Mutating a minibinder against a DUF4304 domain-containing protein

The target was a DUF4304 domain-containing protein from Rhodanobacteraceae, possibly a single domain of it. Its binding site included a glycine-rich loop bearing an arginine and a phenylalanine, a largely hydrophobic patch, and a tyrosine and tryptophan with charged residues nearby.

Target sequence: MDKAAFESFFDEVVSRPLLGRGFVRCGKSLFAEIHGVQIGWVRGGGRFASSGSVAHCVCFRHAFLRDKESRIPVKPPGFPEQYPWVFDLELLPASTHKDWRFDAARLMNLPYGQYTFEGLAGATVRDDLNSRLAAFLRYADWALSLTASDAVAQLRGFAEDYWIARHWLEDYAGRADTPI

Starting sequence of the 93-residue minibinder: GGDDDDDDDDNKGISPEDLRKLLIIYQTVQEIIAVLARIAPNLSPEKRRFTELFIKQLRLYLFFIQKSKDPDRVLRDLIDMLEFFVERMRRLS

Co-folded model of the target and the binder:
Amino acid sequence: MDKAAFESFFDEVVSRPLLGRGFVRCGKSLFAEIHGVQIGWVRGGGRFASSGSVAHCVCFRHAFLRDKESRIPVKPPGFPEQYPWVFDLELLPASTHKDWRFDAARLMNLPYGQYTFEGLAGATVRDDLNSRLAAFLRYADWALSLTASDAVAQLRGFAEDYWIARHWLEDYAGRADTPI
Amino acid sequence: GGDDDDDDDDNKGISPEDLRKLLIIYQTVQEIIAVLARIAPNLSPEKRRFTELFIKQLRLYLFFIQKSKDPDRVLRDLIDMLEFFVERMRRLS
Repeated sequence: MDKAAFESFFDEVVSRPLLGRGFVRCGKSLFAEIHGVQIGWVRGGGRFASSGSVAHCVCFRHAFLRDKESRIPVKPPGFPEQYPWVFDLELLPASTHKDWRFDAARLMNLPYGQYTFEGLAGATVRDDLNSRLAAFLRYADWALSLTASDAVAQLRGFAEDYWIARHWLEDYAGRADTPI
Repeated sequence: GGDDDDDDDDNKGISPEDLRKLLIIYQTVQEIIAVLARIAPNLSPEKRRFTELFIKQLRLYLFFIQKSKDPDRVLRDLIDMLEFFVERMRRLS
């Protein structure tokens, strides 16, 4: 399928359903912030990608978390692409992201999460996007239900292994007895 | 300014020189990933596990390089990531 057809399918299958759930557009990306949880389906640019592909990343963060510079990111109105909150689903325990990890290889074509729609039938692309939306919504529900205590429990297993997450155990500790 | 079109809008407001710097960094990260993937099977189990996780972090960072308009920040981030990798590897068995 060509890019124009892919963008039409993405808009129909992913974007419009998410708008109906309180997400807002930022370019081709979709973002929500609900009760201090920032959730995004981030579309990457094709700057270094081959023709017939798009890049995607699915992410969340709690709004109070510091970045690698020990600062809480300042956000302009909306959810600008210049402040992406991105986690590879592989950074979280496999038991919490089973469906997402299984689908991620097709939608986030390695080495940098590209999905190649060129050469695929429209029915295949539609099925991939439907499956991805279902997994994303389960992921979003999990992220919205995550307490500070649950986040700390997940992070203790691997936070020292992840470059961007080194401050987060401390940030969550300040909220361990408070709902997010 | 929010741009409505992904591919073309990522390149707006960036000089040709800065875009070239980002391309070089992007290719360098791809080469680092390839080297790490080649050596990872020969490492101890604990070092191998961490190296594979670090490769995933580098792959995620390639996504950010695609959207960046600041090659100096990208280069500082890469150096910080590599220092993190070396320090962690030194502590693992």

The structures and all effects on binding were computed by a predictive model, not measured. Each mutant was made from the best design so far, called the baseline, and compared with it. Mutated positions always belong to the binder, and target residues are marked as such.

The first mutant, L to I at position 53 and Q to V at position 57, was predicted to reduce affinity. In helix 2, Q57 had hydrogen-bonded to the backbone of target D161 and W163. Valine still lay against target Y162, but its side chain cannot form such bonds. Isoleucine also gave up leucine's contact with target Y162, so either loss could have mattered.

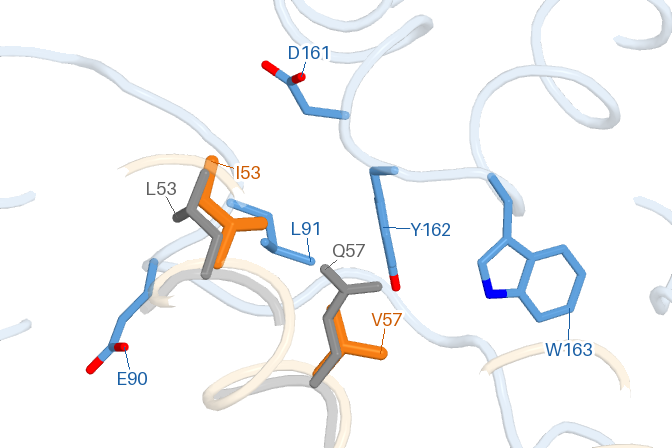
Q57V and L53I near target D161, Y162 and W163, with old side chains gray, new ones orange and target residues blue. Dashes in these pictures mark polar contacts in a single prediction; the text counts only contacts that most of the models share.

Y to W at position 26 with L to Y at position 53 was likely a setback, according to the prediction. Y26 in helix 1 had rested on target F48, and L53 on target Y162. The larger rings may have fitted poorly, but the mutant could not be placed reliably, leaving its contacts unknown.

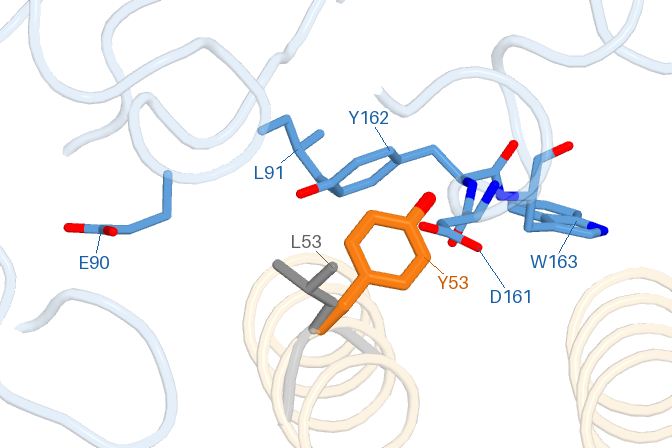
L53Y near target D161, Y162 and W163, with the mutant laid onto the baseline's pose.

Owing to D to S at position 6, D to N at position 10, K to A at position 56 and Q to G at position 57, the modelled complex weakened. Position 10, in the N-terminal loop, lost its hydrogen bond to target G45, and position 56 traded a salt bridge with target E90 for contact with target M108. The binder shifted, and the hydrogen bonds of Q57 were again missing, hinting that this glutamine mattered.

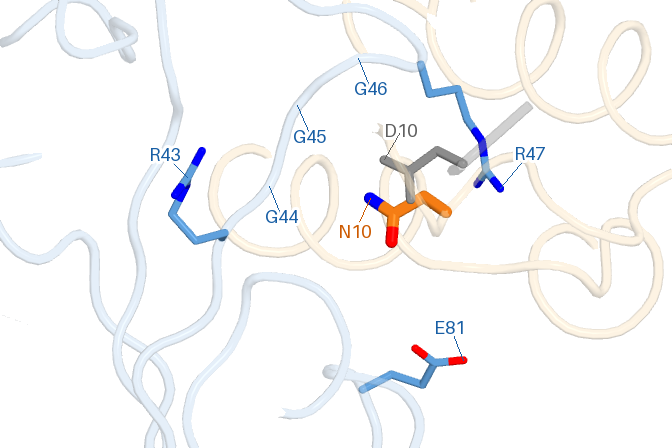
D10N beside target G45, G46 and R47.

For the mutant with D to E at position 5, K to E at position 67, K to A at position 69 and R to W at position 88, predicted binding deteriorated sharply. No dependable arrangement of the complex emerged. D5 and K69 had only grazed the target, whereas K67 had hydrogen-bonded to the backbone of target R43, and R88 had paired with target E160 and D161. Losing those two positive side chains was a plausible cause.

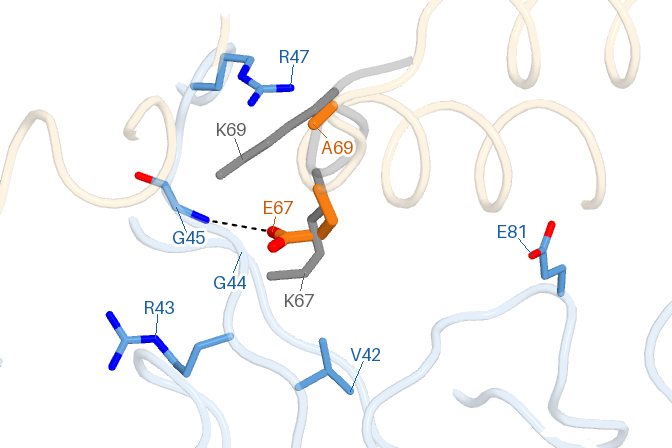
K67E and K69A near target V42, R43, G44 and R47.

The model estimated that S to L at position 68 with D to L at position 80 left binding about the same, and the baseline stood. Loop position 68 bonded to target R47 through its backbone, which leucine could do equally well. In helix 3, position 80 exchanged a hydrogen bond to target W163 and a salt bridge with target R166 for hydrophobic contact with that tryptophan, perhaps an even trade.

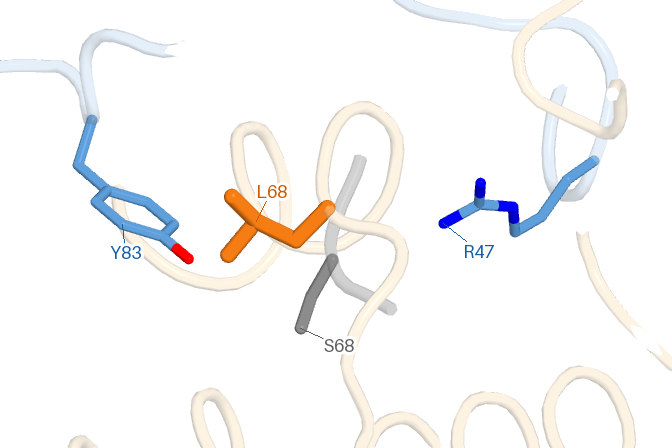
S68L with target R47 and Y83.

The computed verdict on D to Y at position 6, F to P at position 50, R to D at position 73 and F to W at position 84 was affinity-neutral, and none was kept. Position 6 stayed peripheral, P50 still met target D161, and W84 covered target E160 through W163 as phenylalanine had. D73 turned repulsion from target K68 into a salt bridge but sat near the negative target E69, possibly cancelling the benefit.

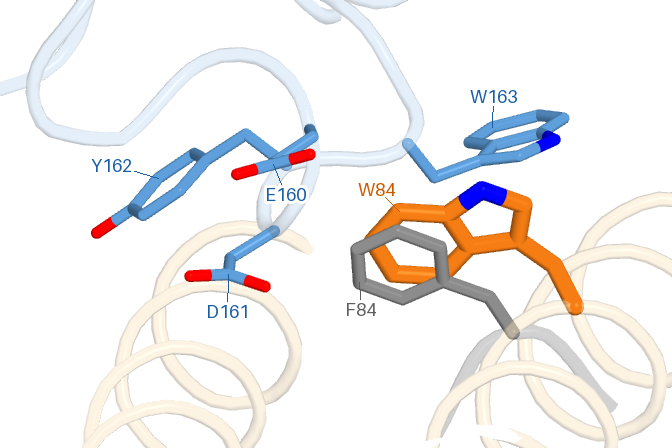
F84W against target E160, D161, Y162 and W163.

L to R at position 23 with M to A at position 81 was a likely improvement in predicted binding, and this mutant became the baseline. In helix 1, arginine kept leucine's contact with target F48, a reasonable match because its long, cationic side chain can lie along an aromatic ring. A81 in helix 3 still touched target W163. Elsewhere, binder L60 reached target Y112 and binder R73 paired with target D67, although binder D7 approached the like-charged target E7. Neither mutation could be credited alone.

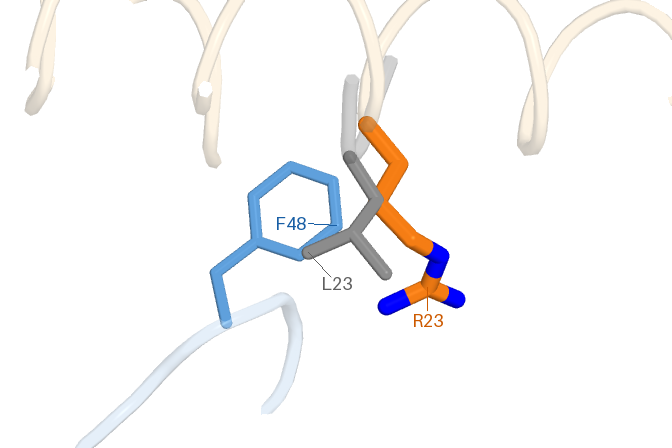
L23R beside target F48.

With L to F at position 60 and R to P at position 73, the predicted complex weakened greatly. In helix 2, position 60 moved from target F87 and Y112 to target C57, V86 and I164 as the binder shifted. Proline lost arginine's salt bridges to target D67 and E69, and binder R76 also parted from target E69. Since aspartate had been tolerated at position 73, the bulkier F60 or proline's strain on helix 3 may have mattered more than charge.

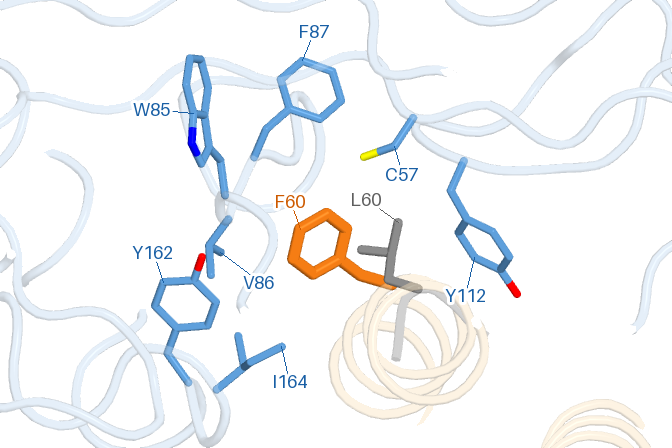
L60F among target C57, V86, F87, Y112 and I164.

For the mutant with D to G at position 3, I to L at position 14, R to E at position 59 and A to M at position 81, computed binding improved. It became the baseline, keeping R23 while restoring the original methionine against target W163. G3 had no lasting contact, L14 brushed target R47, and E59 skimmed target L110 and Y112. Binder D80 gained contact with target W163, and binder D7 no longer sat near target E7, but these modest changes did not clearly explain the gain.

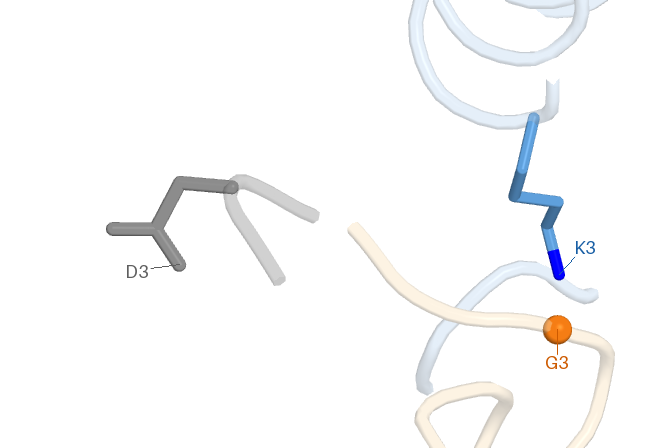
D3G and target K3, with the earlier binder laid onto the mutant's pose.

By the model's estimate, F to Y at position 50 with Y to F at position 61 diminished binding. Position 50 stayed against target D161, but position 61, in helix 2, lost its hold on target W163, and binder Q57 lost its bond to that residue's backbone. The hydroxyl of Y61 may have helped seat this part of the helix.

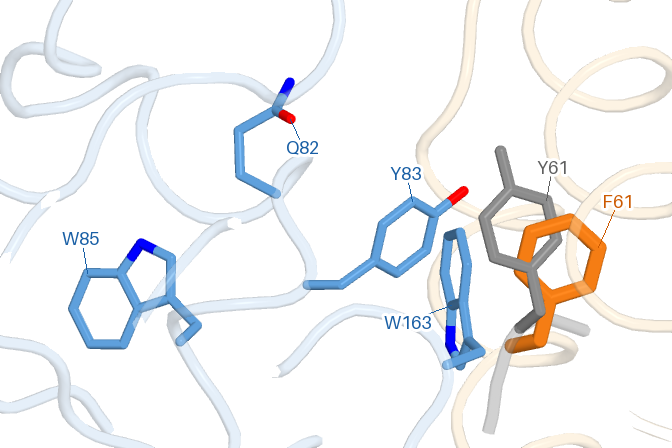
Y61F near target Q82, Y83, W85 and W163.

G to D at position 3 with D to R at position 77 was predicted to be strongly affinity-reducing. Position 3 remained without a stable partner. In helix 3, D77 had paired with target K68, whereas arginine paired with target D67, E69 and E81. The binder shifted, bringing its D80 near the like-charged target E69 and taking its F64 off target W85. New salt bridges apparently could not make up for the disturbed fit.

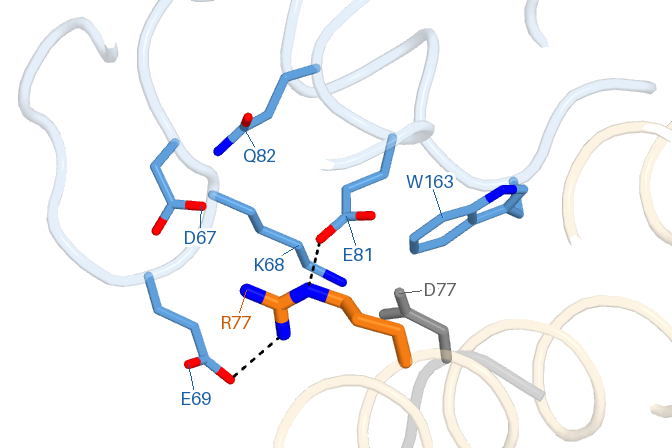
D77R among target D67, K68, E69, E81 and W163.

L to F at position 53 with Y to V at position 61 was likely a major setback for modelled binding. F53 extended its contacts from target D161 to target F158 and Y162, but valine did not reach target W163, and binder F64 left target W85. As with phenylalanine at position 61, losing the tyrosine's contact was a plausible cost.

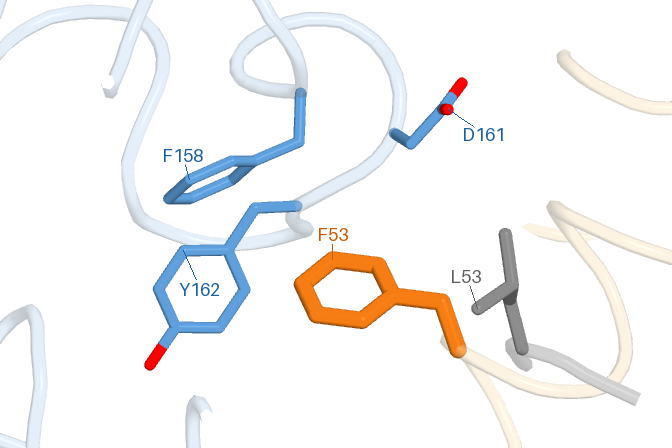
L53F beside target F158, D161 and Y162.

Owing to D to Q at position 4 and M to V at position 81, the complex was predicted to weaken markedly. Position 4 merely brushed target G46 instead of target K3, and V81 still met target W163, so the contacts offered no explanation. Alanine had been acceptable at position 81, which argued against lost bulk. Valine's branched shape, less suited to a helix, was one possibility.

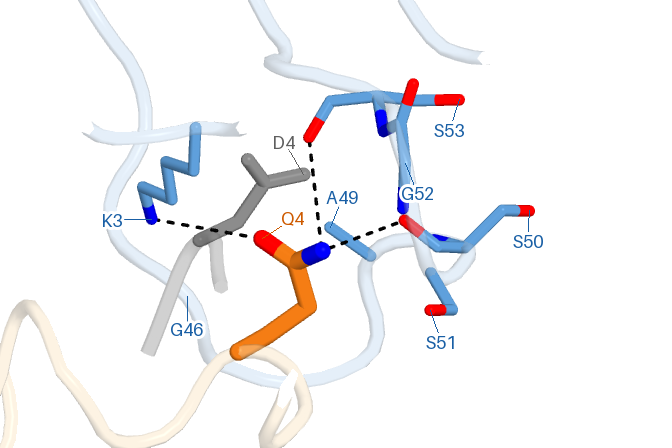
D4Q near target K3 and G46.

For the mutant with G to Q at position 3, Y to K at position 26, E to M at position 59 and R to Q at position 88, expected binding fell steeply. Q3 found no regular partner, K26 stayed on target F48, and M59 settled against target Y112 as the binder shifted. Neutral Q88 lost the salt bridges to target E160 and D161. Both mutants lacking R88 had fared badly, suggesting a need for its charge, though neither isolated it.

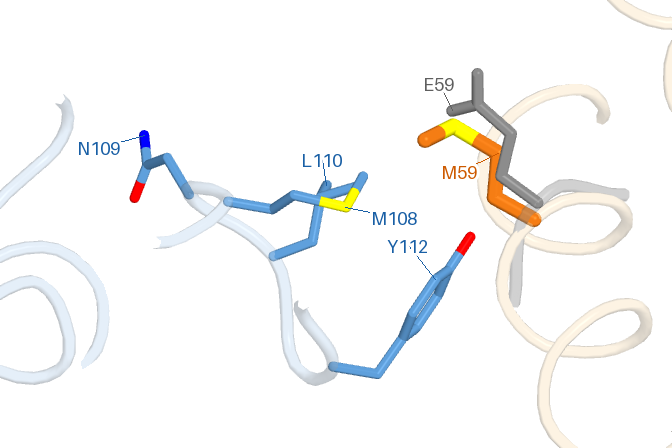
E59M near target L110 and Y112.

The model estimated that G to D at position 3, L to I at position 53, L to P at position 60 and I to V at position 65 greatly diminished binding. D3 made no stable contact, I53 touched target D161 and Y162, and V65 kept the backbone bond to target R47. However, the binder shifted, and both position 60 and binder F64 lost target W85. Proline lacks the backbone hydrogen that helps hold a helix together and may have distorted helix 2.

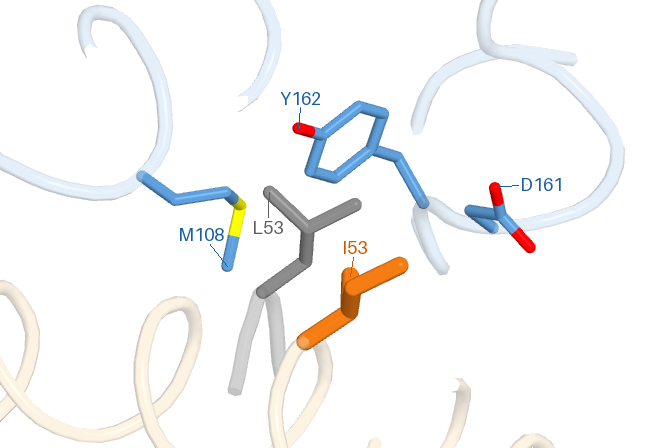
L53I with target M108, D161 and Y162.

The prediction for L to K at position 14 with Y to S at position 61 was reduced affinity. Lysine lost a faint contact with target R47, and serine lost tyrosine's contact with target W163. The binder shifted, and its D10 and N11 no longer hydrogen-bonded to target R47. Every replacement of Y61 had thus lost the tryptophan contact and fared worse, though always alongside another mutation.

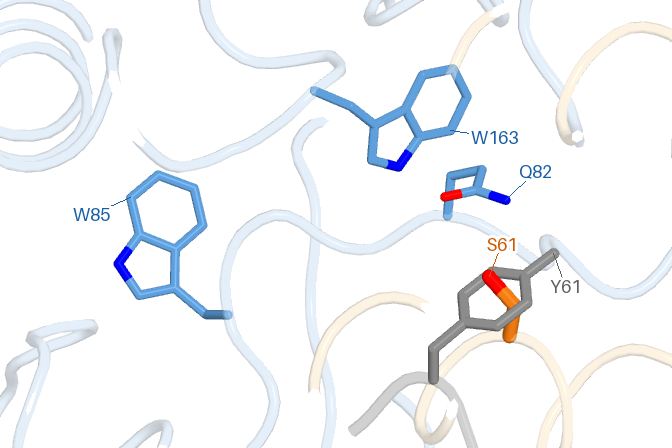
Y61S near target Q82, W85 and W163.

The best design overall was the ninth mutant, predicted to bind far better than the start and with a confidently modelled interface. It carried D to G at position 3, I to L at position 14, L to R at position 23 and R to E at position 59.

Final sequence: GGGDDDDDDDNKGLSPEDLRKLRIIYQTVQEIIAVLARIAPNLSPEKRRFTELFIKQLELYLFFIQKSKDPDRVLRDLIDMLEFFVERMRRLS

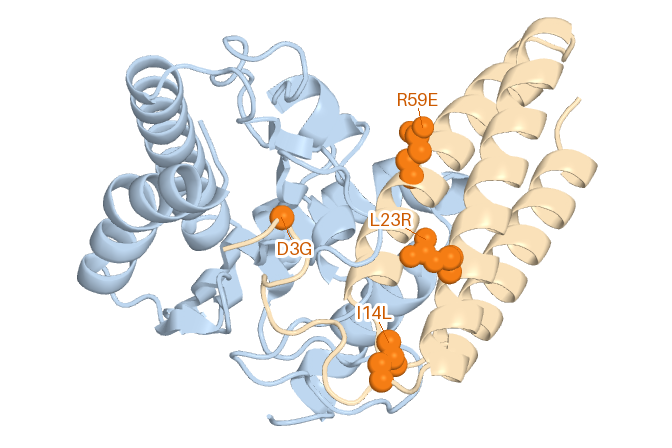
The final complex, with the target pale blue, the binder pale orange and side chains that differ from the start as orange spheres.

The predictions favored a binder whose helix 2 offered glutamine at position 57 to the backbone of target D161 and W163, and tyrosine at position 61 to pack against that tryptophan. Binder L60, F63 and F64 covered the hydrophobic patch around target V42, F79 and W85, although the two phenylalanines were never varied. Binder D10, N11 and the backbone of positions 65, 66 and 68 held target R47, binder K67 bonded to the backbone of target R43, and binder R23 and Y26 lay against target F48.

In helix 3, the predictions favored aspartate at position 77 facing target K68 and arginine at position 88 facing target E160 and D161. They accepted methionine or alanine at position 81 and phenylalanine or tryptophan at position 84. Because mutations came in groups, the things to avoid remained inferences: replacing Q57, Y61 or R88, reversing the charge at position 67 or 77, and placing proline or phenylalanine at position 60 or valine at position 81.